Q: The target is a DUF190 domain-containing protein, possibly just one domain of it: MLKESTGTLLRIFIGESDKYEGKNLYRYLTNYLRENEYAGITVLRGITGYGKASIIHSSDLLELSSDLPIVIEITDTEANIEKLKQVFDETGMIGSALITEEKVKIIKYGN

The starting binder is a nanobody: DVQLVESGGGLVNPGGSLRLSCAASGRTFPPLAYGWFRQAPGKEREFVVAILGRRIIKDAVSLEGRFTISRDNAKNTVYLQINSLRPEDTAVYYCASTNNIRNLLMRREEDYDYWGQGTLVTVSS

Predicted complex (target, then binder):
Amino acid sequence: MLKESTGTLLRIFIGESDKYEGKNLYRYLTNYLRENEYAGITVLRGITGYGKASIIHSSDLLELSSDLPIVIEITDTEANIEKLKQVFDETGMIGSALITEEKVKIIKYGN
Amino acid sequence: DVQLVESGGGLVNPGGSLRLSCAASGRTFPPLAYGWFRQAPGKEREFVVAILGRRIIKDAVSLEGRFTISRDNAKNTVYLQINSLRPEDTAVYYCASTNNIRNLLMRREEDYDYWGQGTLVTVSS
Repeated sequence: MLKESTGTLLRIFIGESDKYEGKNLYRYLTNYLRENEYAGITVLRGITGYGKASIIHSSDLLELSSDLPIVIEITDTEANIEKLKQVFDETGMIGSALITEEKVKIIKYGN
Repeated sequence: DVQLVESGGGLVNPGGSLRLSCAASGRTFPPLAYGWFRQAPGKEREFVVAILGRRIIKDAVSLEGRFTISRDNAKNTVYLQINSLRPEDTAVYYCASTNNIRNLLMRREEDYDYWGQGTLVTVSS
């Protein structure tokens, strides 16, 4: 039976070398999300990109593998995403990283 | 597998200061929250101060200004600086931690998953 609901897709844009609490940020964040039982996530590594400072992050540079763009995608209920944004705001975990969100239809197949 | 060990307690004169330490082990990633609680003789354990990420959480009515929490993630240690000690500060002080953020107030015992065994602070009368 097909089951549909509304949820939120959150994307978090950080650098591969970003840190929080002395640890690599994307690894700290993925551990936090798992421990707090957020629905599954996907970590995407960008081949190239730049942010507001116009610093190019690319695998074509001499220090390539150490500072690529990272996008973390989370799809969860709107309530869970709002809670996560509050944790980010209160803790400063992701600093000034760009985040985007979209409303999505969630479709689950099975029993 | 998370362990918290408090130290730095002892006997101190009124008006003195102490720094309590809480050494943490058992986690690769430091927990998002630490808290300090205390239990005076014959009383229930009460919240003192906490840190959630970089935000310090106080109970301003009873403990304003005399208690300062800080953390040193390189040493996996959290500290409680207690200034201007009074006889009513006599208590066993407990360190607590959690990475499960159930609410953002973090003032209740049930908000914390891991606890130390406590360190006694005695302020002479």

How does it sit on the target?

A: Every structure and effect here is a prediction, and none rests on measured binding. Numbering is sequential along each chain, with no antibody scheme.

The nanobody meets a largely helical surface. In its CDR1 loop, Phe29 and Pro30 lie against the target's Lys23 and Tyr28, Leu32 nestles among Tyr20, Tyr32, Thr91 and Met93, and Arg27 forms a salt bridge to Glu35. In CDR2, Leu52 touches the target's Thr91 and Arg55 pairs with Glu90. In CDR3, Asn99, Ile101 and Leu104 reach two target stretches, Tyr32 to Asn36 and Lys83 to Glu90. Framework Asn73 hydrogen-bonds to the target's Glu21.

Q: Is the binder with the mutations P30D and R102Q predicted to be weaker or stronger?

A: Much weaker. Pro30 rests on the target's Lys23 and Tyr28, Arg102 only grazes Lys83, and the variant has no reliable placement. A charged aspartate may suit the Tyr28 ring poorly, though the two effects cannot be separated.

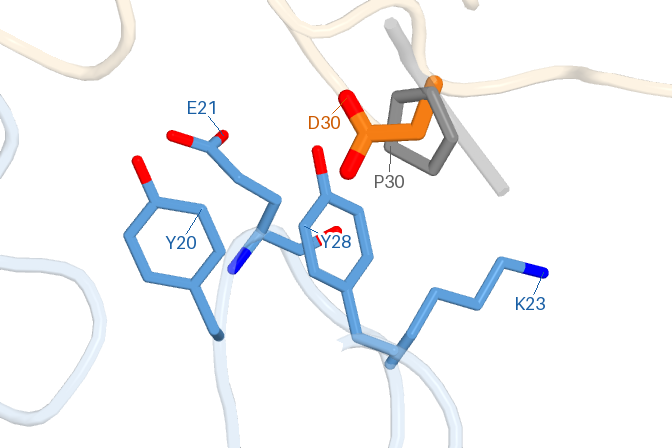
P30D laid onto the earlier design's pose near target Tyr20, Glu21, Lys23 and Tyr28, with the old side chain gray, the new one orange and target residues blue. Here and below, any dashes link polar atoms that lie close in one sampled model; a bond that most other predictions lack is treated as absent in the text.

Q: Does N100R give the target a stronger predicted partner than the starting design?

A: Yes, a stronger one, and it becomes the best design so far. Both asparagine and arginine merely brush the target's Glu35 and Asn36, and the binder's Ile101 loses a backbone hydrogen bond to Lys83. The contacts don't explain the gain, though positive charge may suit this acidic neighbourhood.

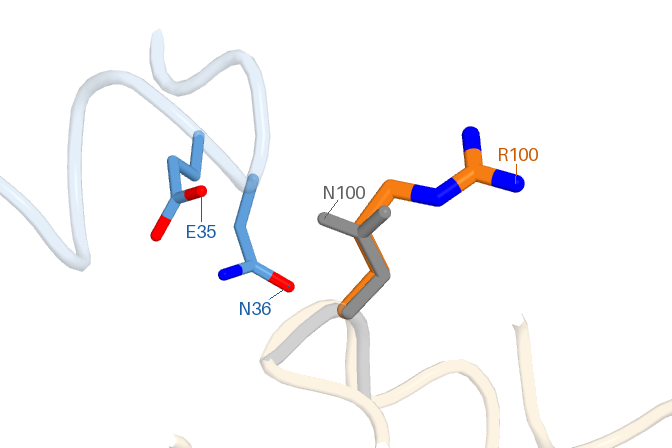
N100R beside target Glu35 and Asn36.

Q: Do P30F and N99H together reduce predicted binding?

A: No, they increase it, and both join N100R in the best design so far. Phe30 keeps proline's contacts, including a backbone hydrogen bond to the target's Tyr28, and extends to Tyr20 and Glu21. His99 gives up asparagine's hydrogen bond to Glu35 but stays against it, while the binder's Thr28 loses a backbone bond to Lys23. The ring's wider reach may help, but this variant cannot apportion the credit.

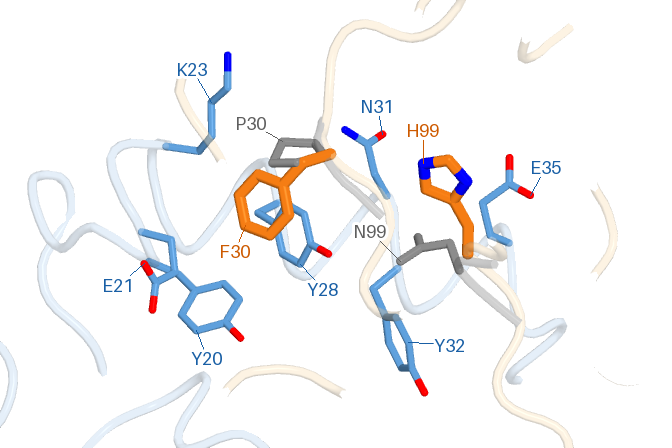
P30F and N99H with target Tyr20, Glu21, Lys23, Tyr28 and Glu35.

Q: Is modelled binding diminished in the I101Q variant?

A: Yes, greatly. Ile101 presses against the target's Tyr32 and Val87, and with glutamine no dependable pose emerges. A polar amide probably pays to shed water here without matching isoleucine's hydrophobic fit.

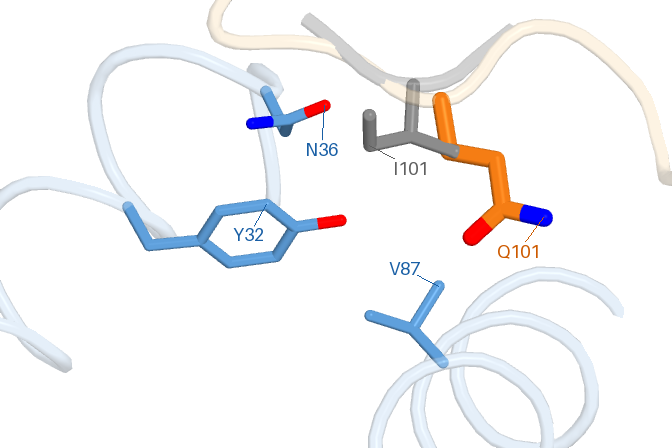
I101Q laid onto the earlier design's pose near target Tyr32, Asn36 and Val87.

Q: Weaker or stronger in the prediction: the binder with F29Q and F30V?

A: Far weaker. Gln29 retains phenylalanine's contacts with the target's Tyr28 and Asn31 and adds a hydrogen bond to the Tyr28 backbone, while the binder's Arg100 settles against Asn36. Val30, however, no longer packs against Tyr20, Glu21 or Tyr28. Losing two aromatic rings seems to outweigh the additions.

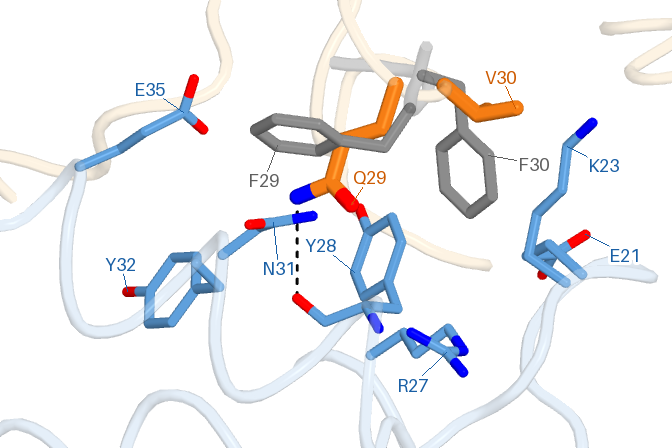
F29Q and F30V with target Glu21, Lys23, Tyr28 and Asn31.

Q: Would G53S with L104D make a stronger predicted partner than the best design so far?

A: No, a much weaker one, with no trustworthy pose. Gly53 sits just within reach of the target's Tyr20 and Thr91, and Leu104 leans on Gln86 and Glu90. Aspartate could be repelled by Glu90, and serine could be crowded.

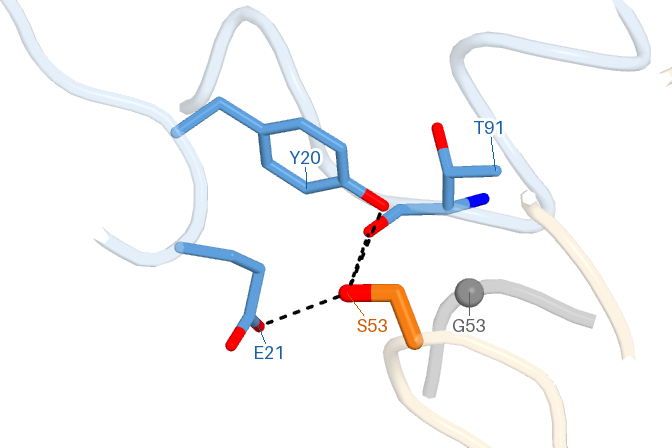
G53S near target Tyr20, Glu21 and Thr91.

Q: Do G53P and R55G reduce computed binding?

A: Yes, sharply, and the placement becomes uncertain. Glycine at 55 cannot make arginine's salt bridge to the target's Glu90, while proline restricts a backbone that Gly53 leaves flexible. Either could be responsible.

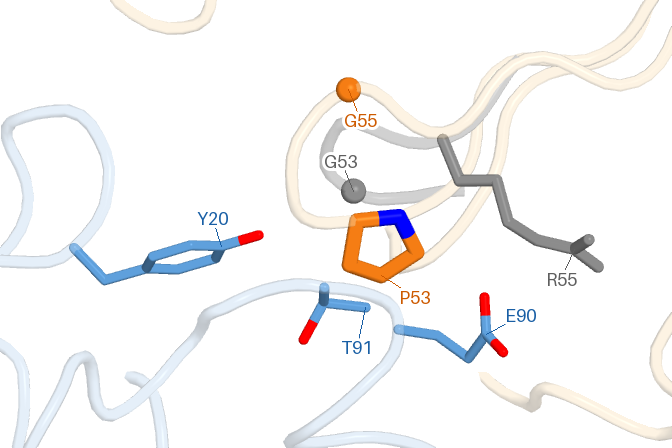
G53P and R55G laid onto the earlier design's pose near target Tyr20, Glu90 and Thr91.

Q: Is predicted binding diminished with F30D alone?

A: Yes, severely, and no clear pose remains. The ring spanning the target's Tyr20, Glu21, Lys23 and Tyr28 gives way to a short acid, which probably covers little of that patch and may repel Glu21.

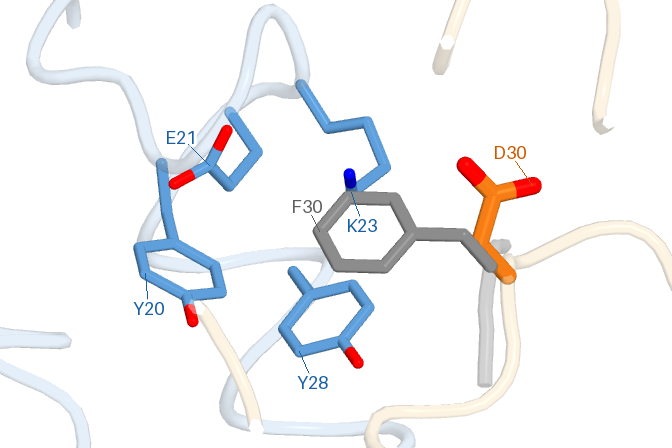
F30D with target Tyr20, Glu21, Lys23 and Tyr28.

Q: With F30H and R55N, is the binder expected to be weaker or stronger?

A: Much weaker, with no settled position. Histidine offers the target's Tyr20 and Tyr28 a smaller, more polar ring, and neutral asparagine cannot replace the salt bridge to Glu90. Both may contribute.

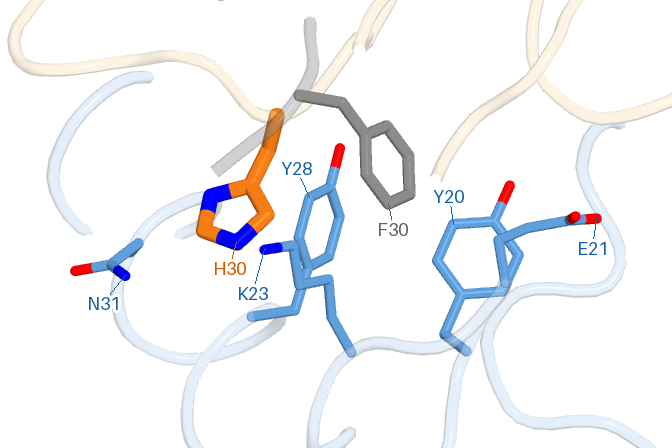
F30H laid onto the earlier design's pose near target Tyr20, Glu21, Lys23 and Tyr28.

Q: Do I101V and L104R give the target a stronger modelled partner?

A: No, a far weaker one that cannot be placed reliably. Valine offers the target's Tyr32 and Val87 one carbon less than isoleucine. Arginine might in principle pair with Glu90, but replaces leucine's compact hydrophobic contact there. Which change costs more is unknown.

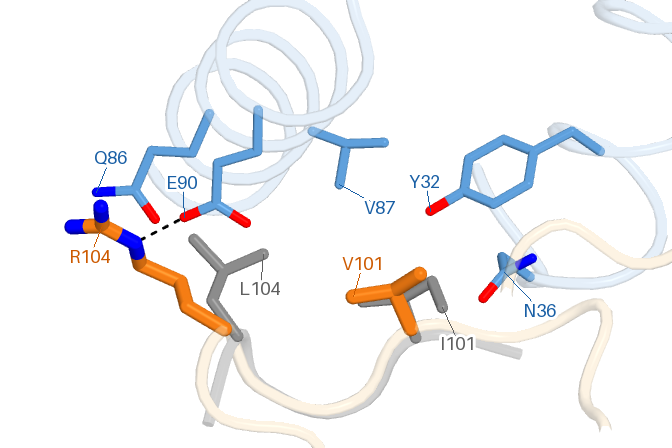
I101V and L104R with target Tyr32, Gln86, Val87 and Glu90.

Q: Does G53L reduce predicted binding?

A: Yes, heavily, leaving no convincing pose. Although Gly53 hardly contacts the target's Tyr20 and Thr91, there may be no room for a side chain, or CDR2 may need a backbone shape that glycine allows. Either reading also fits the serine and proline variants.

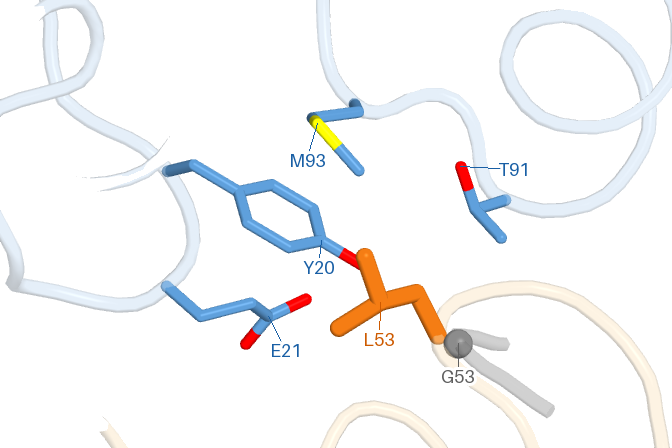
G53L laid onto the earlier design's pose near target Tyr20, Glu21, Thr91 and Met93.

Q: Is computed binding diminished in the variant with F30I and L52R?

A: Yes, greatly, and its pose is unresolved. Isoleucine is hydrophobic but lacks the flat ring that lies against the target's Tyr20 and Tyr28. Arginine puts a long, charged chain where Leu52 meets Thr91. Either might spoil the fit.

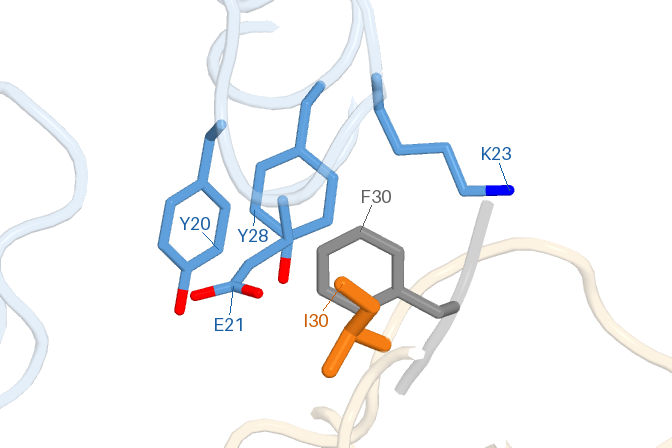
F30I with target Tyr20, Glu21, Lys23 and Tyr28.

Q: Weaker or stronger, as modelled: the binder with L52S and R100K?

A: Far weaker, with no dependable placement. In the best design so far, Arg100 forms a salt bridge to the target's Glu37. Lysine keeps the charge but has different reach and geometry, and serine removes most of the surface Leu52 presents to Thr91. Their shares are unclear.

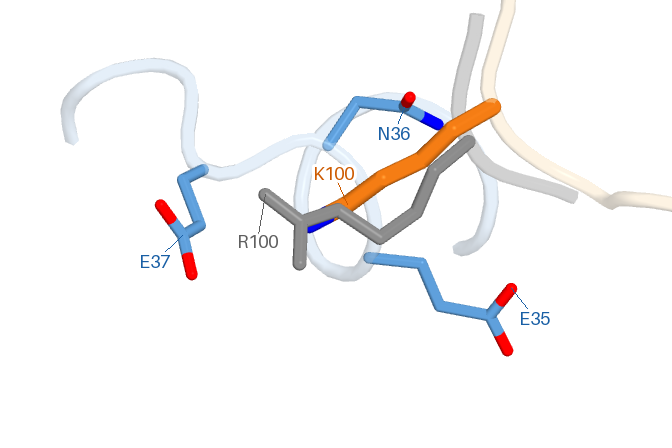
R100K near target Glu35, Asn36 and Glu37.

Q: Does F30Q make a stronger predicted partner than the best design so far?

A: No, a much weaker one, without a reliable pose. Glutamine is uncharged, so the trouble at this position seems to go beyond aspartate's charge. A flexible amide probably cannot replace the ring against the target's Tyr20 and Tyr28.

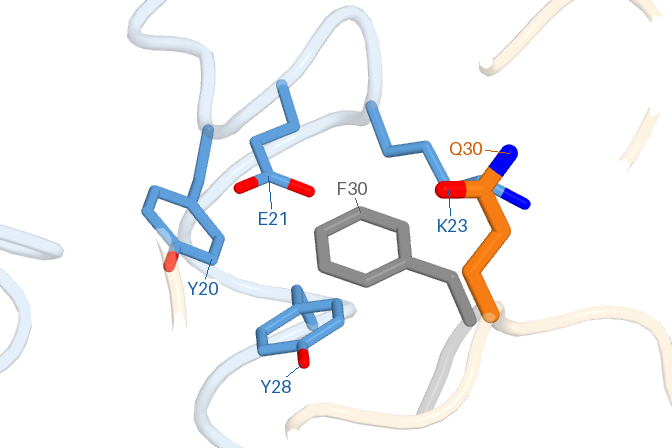
F30Q with target Tyr20, Glu21, Lys23 and Tyr28.

Q: Does F30M reduce modelled binding?

A: Yes, by a wide margin. Met30 keeps the backbone hydrogen bond to the target's Tyr28 but loses all the packing against Tyr20, Glu21, Lys23 and Tyr28. Hydrophobicity alone appears insufficient, and a rigid shape may matter too.

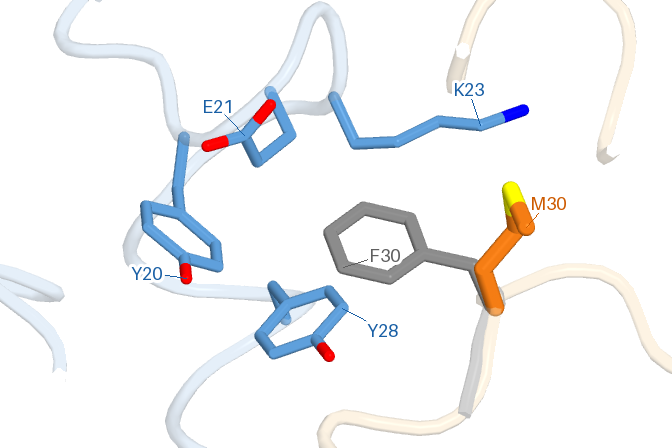
F30M with target Tyr20, Glu21, Lys23 and Tyr28.

Q: Is expected binding diminished with L32F and R55H?

A: Yes, severely, and no clear pose is found. Phenylalanine may be too bulky for the space Leu32 fills among the target's Tyr20, Tyr32, Thr91 and Met93. Histidine, shorter than arginine and mostly neutral, is also unlikely to sustain the Glu90 salt bridge.

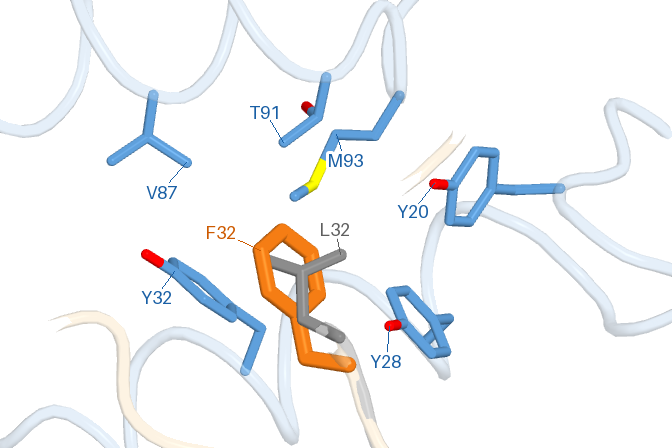
L32F among target Tyr20, Tyr32, Thr91 and Met93.

Q: Is the binder with L32N predicted to be weaker or stronger?

A: Much weaker, with its position left uncertain. Asparagine is close to leucine in size, which suggests that the target's Tyr20, Tyr32, Thr91 and Met93 call for a nonpolar occupant.

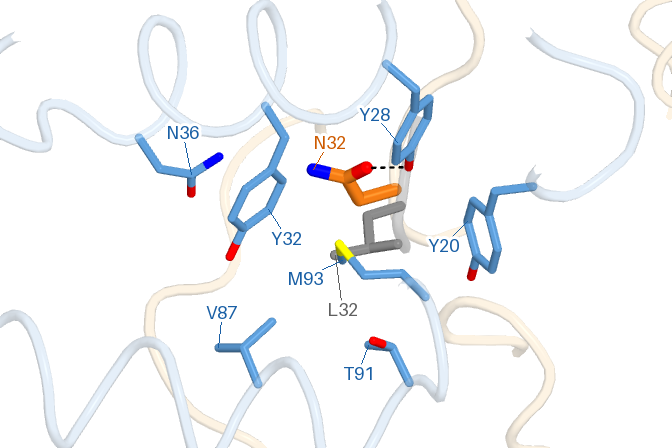
L32N among target Tyr20, Tyr32, Thr91 and Met93.

Q: Does M106L give the target a stronger computed partner?

A: Yes, a stronger one, and the mutation is carried into the best design so far. Neither residue at this CDR3 position makes lasting contact with the target, though the binder's Thr28 regains its backbone hydrogen bond to Lys23. Leucine may steady the loop, but direct contacts offer no explanation.

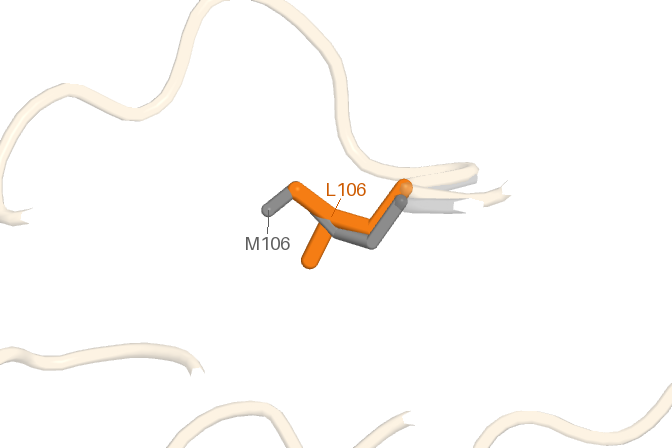
M106L, with no target residue close enough to be drawn.

Q: With Leu106 in place, does F30Q reduce predicted binding?

A: Yes, greatly again. This time there is a pose, in which Gln30 keeps the backbone hydrogen bond to the target's Tyr28 but none of phenylalanine's packing. The binder's Leu32 gains contact with Tyr28, apparently too little to compensate.

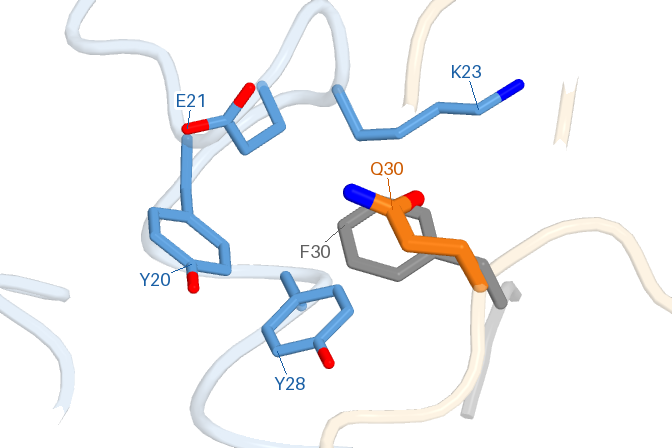
F30Q in the Leu106 design, with target Tyr20, Glu21, Lys23 and Tyr28.

Q: Which design is best overall?

A: The one carrying P30F, N99H, N100R and M106L: DVQLVESGGGLVNPGGSLRLSCAASGRTFFPLAYGWFRQAPGKEREFVVAILGRRIIKDAVSLEGRFTISRDNAKNTVYLQINSLRPEDTAVYYCASTHRIRNLLLRREEDYDYWGQGTLVTVSS

It is predicted to bind far better than the start, with moderate confidence in the modelled interface.

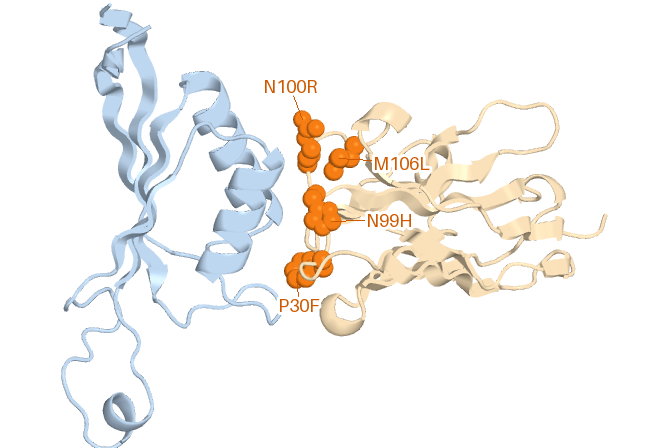
The whole final complex, with the target pale blue, the binder pale orange and side chains that differ from the start as orange spheres.

Q: What does this target want from a binder?

A: The predictions favor well-fitted hydrophobic side chains: phenylalanine at binder position 30 against the target's Tyr20 and Tyr28, leucine at 32 among Tyr20, Tyr32, Thr91 and Met93, and isoleucine at 101 against Tyr32 and Val87. They also favor glycine at 53 and, away from the interface, leucine at 106.

Around these, the best design sets arginines against the target's glutamates: Arg27 with Glu35, Arg54 with Glu21, Arg55 with Glu90 and Arg100 with Glu37. Of these arginines, only Arg100 is tested on its own. The binder's Phe29, Leu52, His99 and Leu104 add packing, though they change only alongside other residues, so their individual worth is less certain.

The predictions argue against polar residues at 30, 32 and 101, a flexible chain in place of the ring at 30, and added bulk at 53.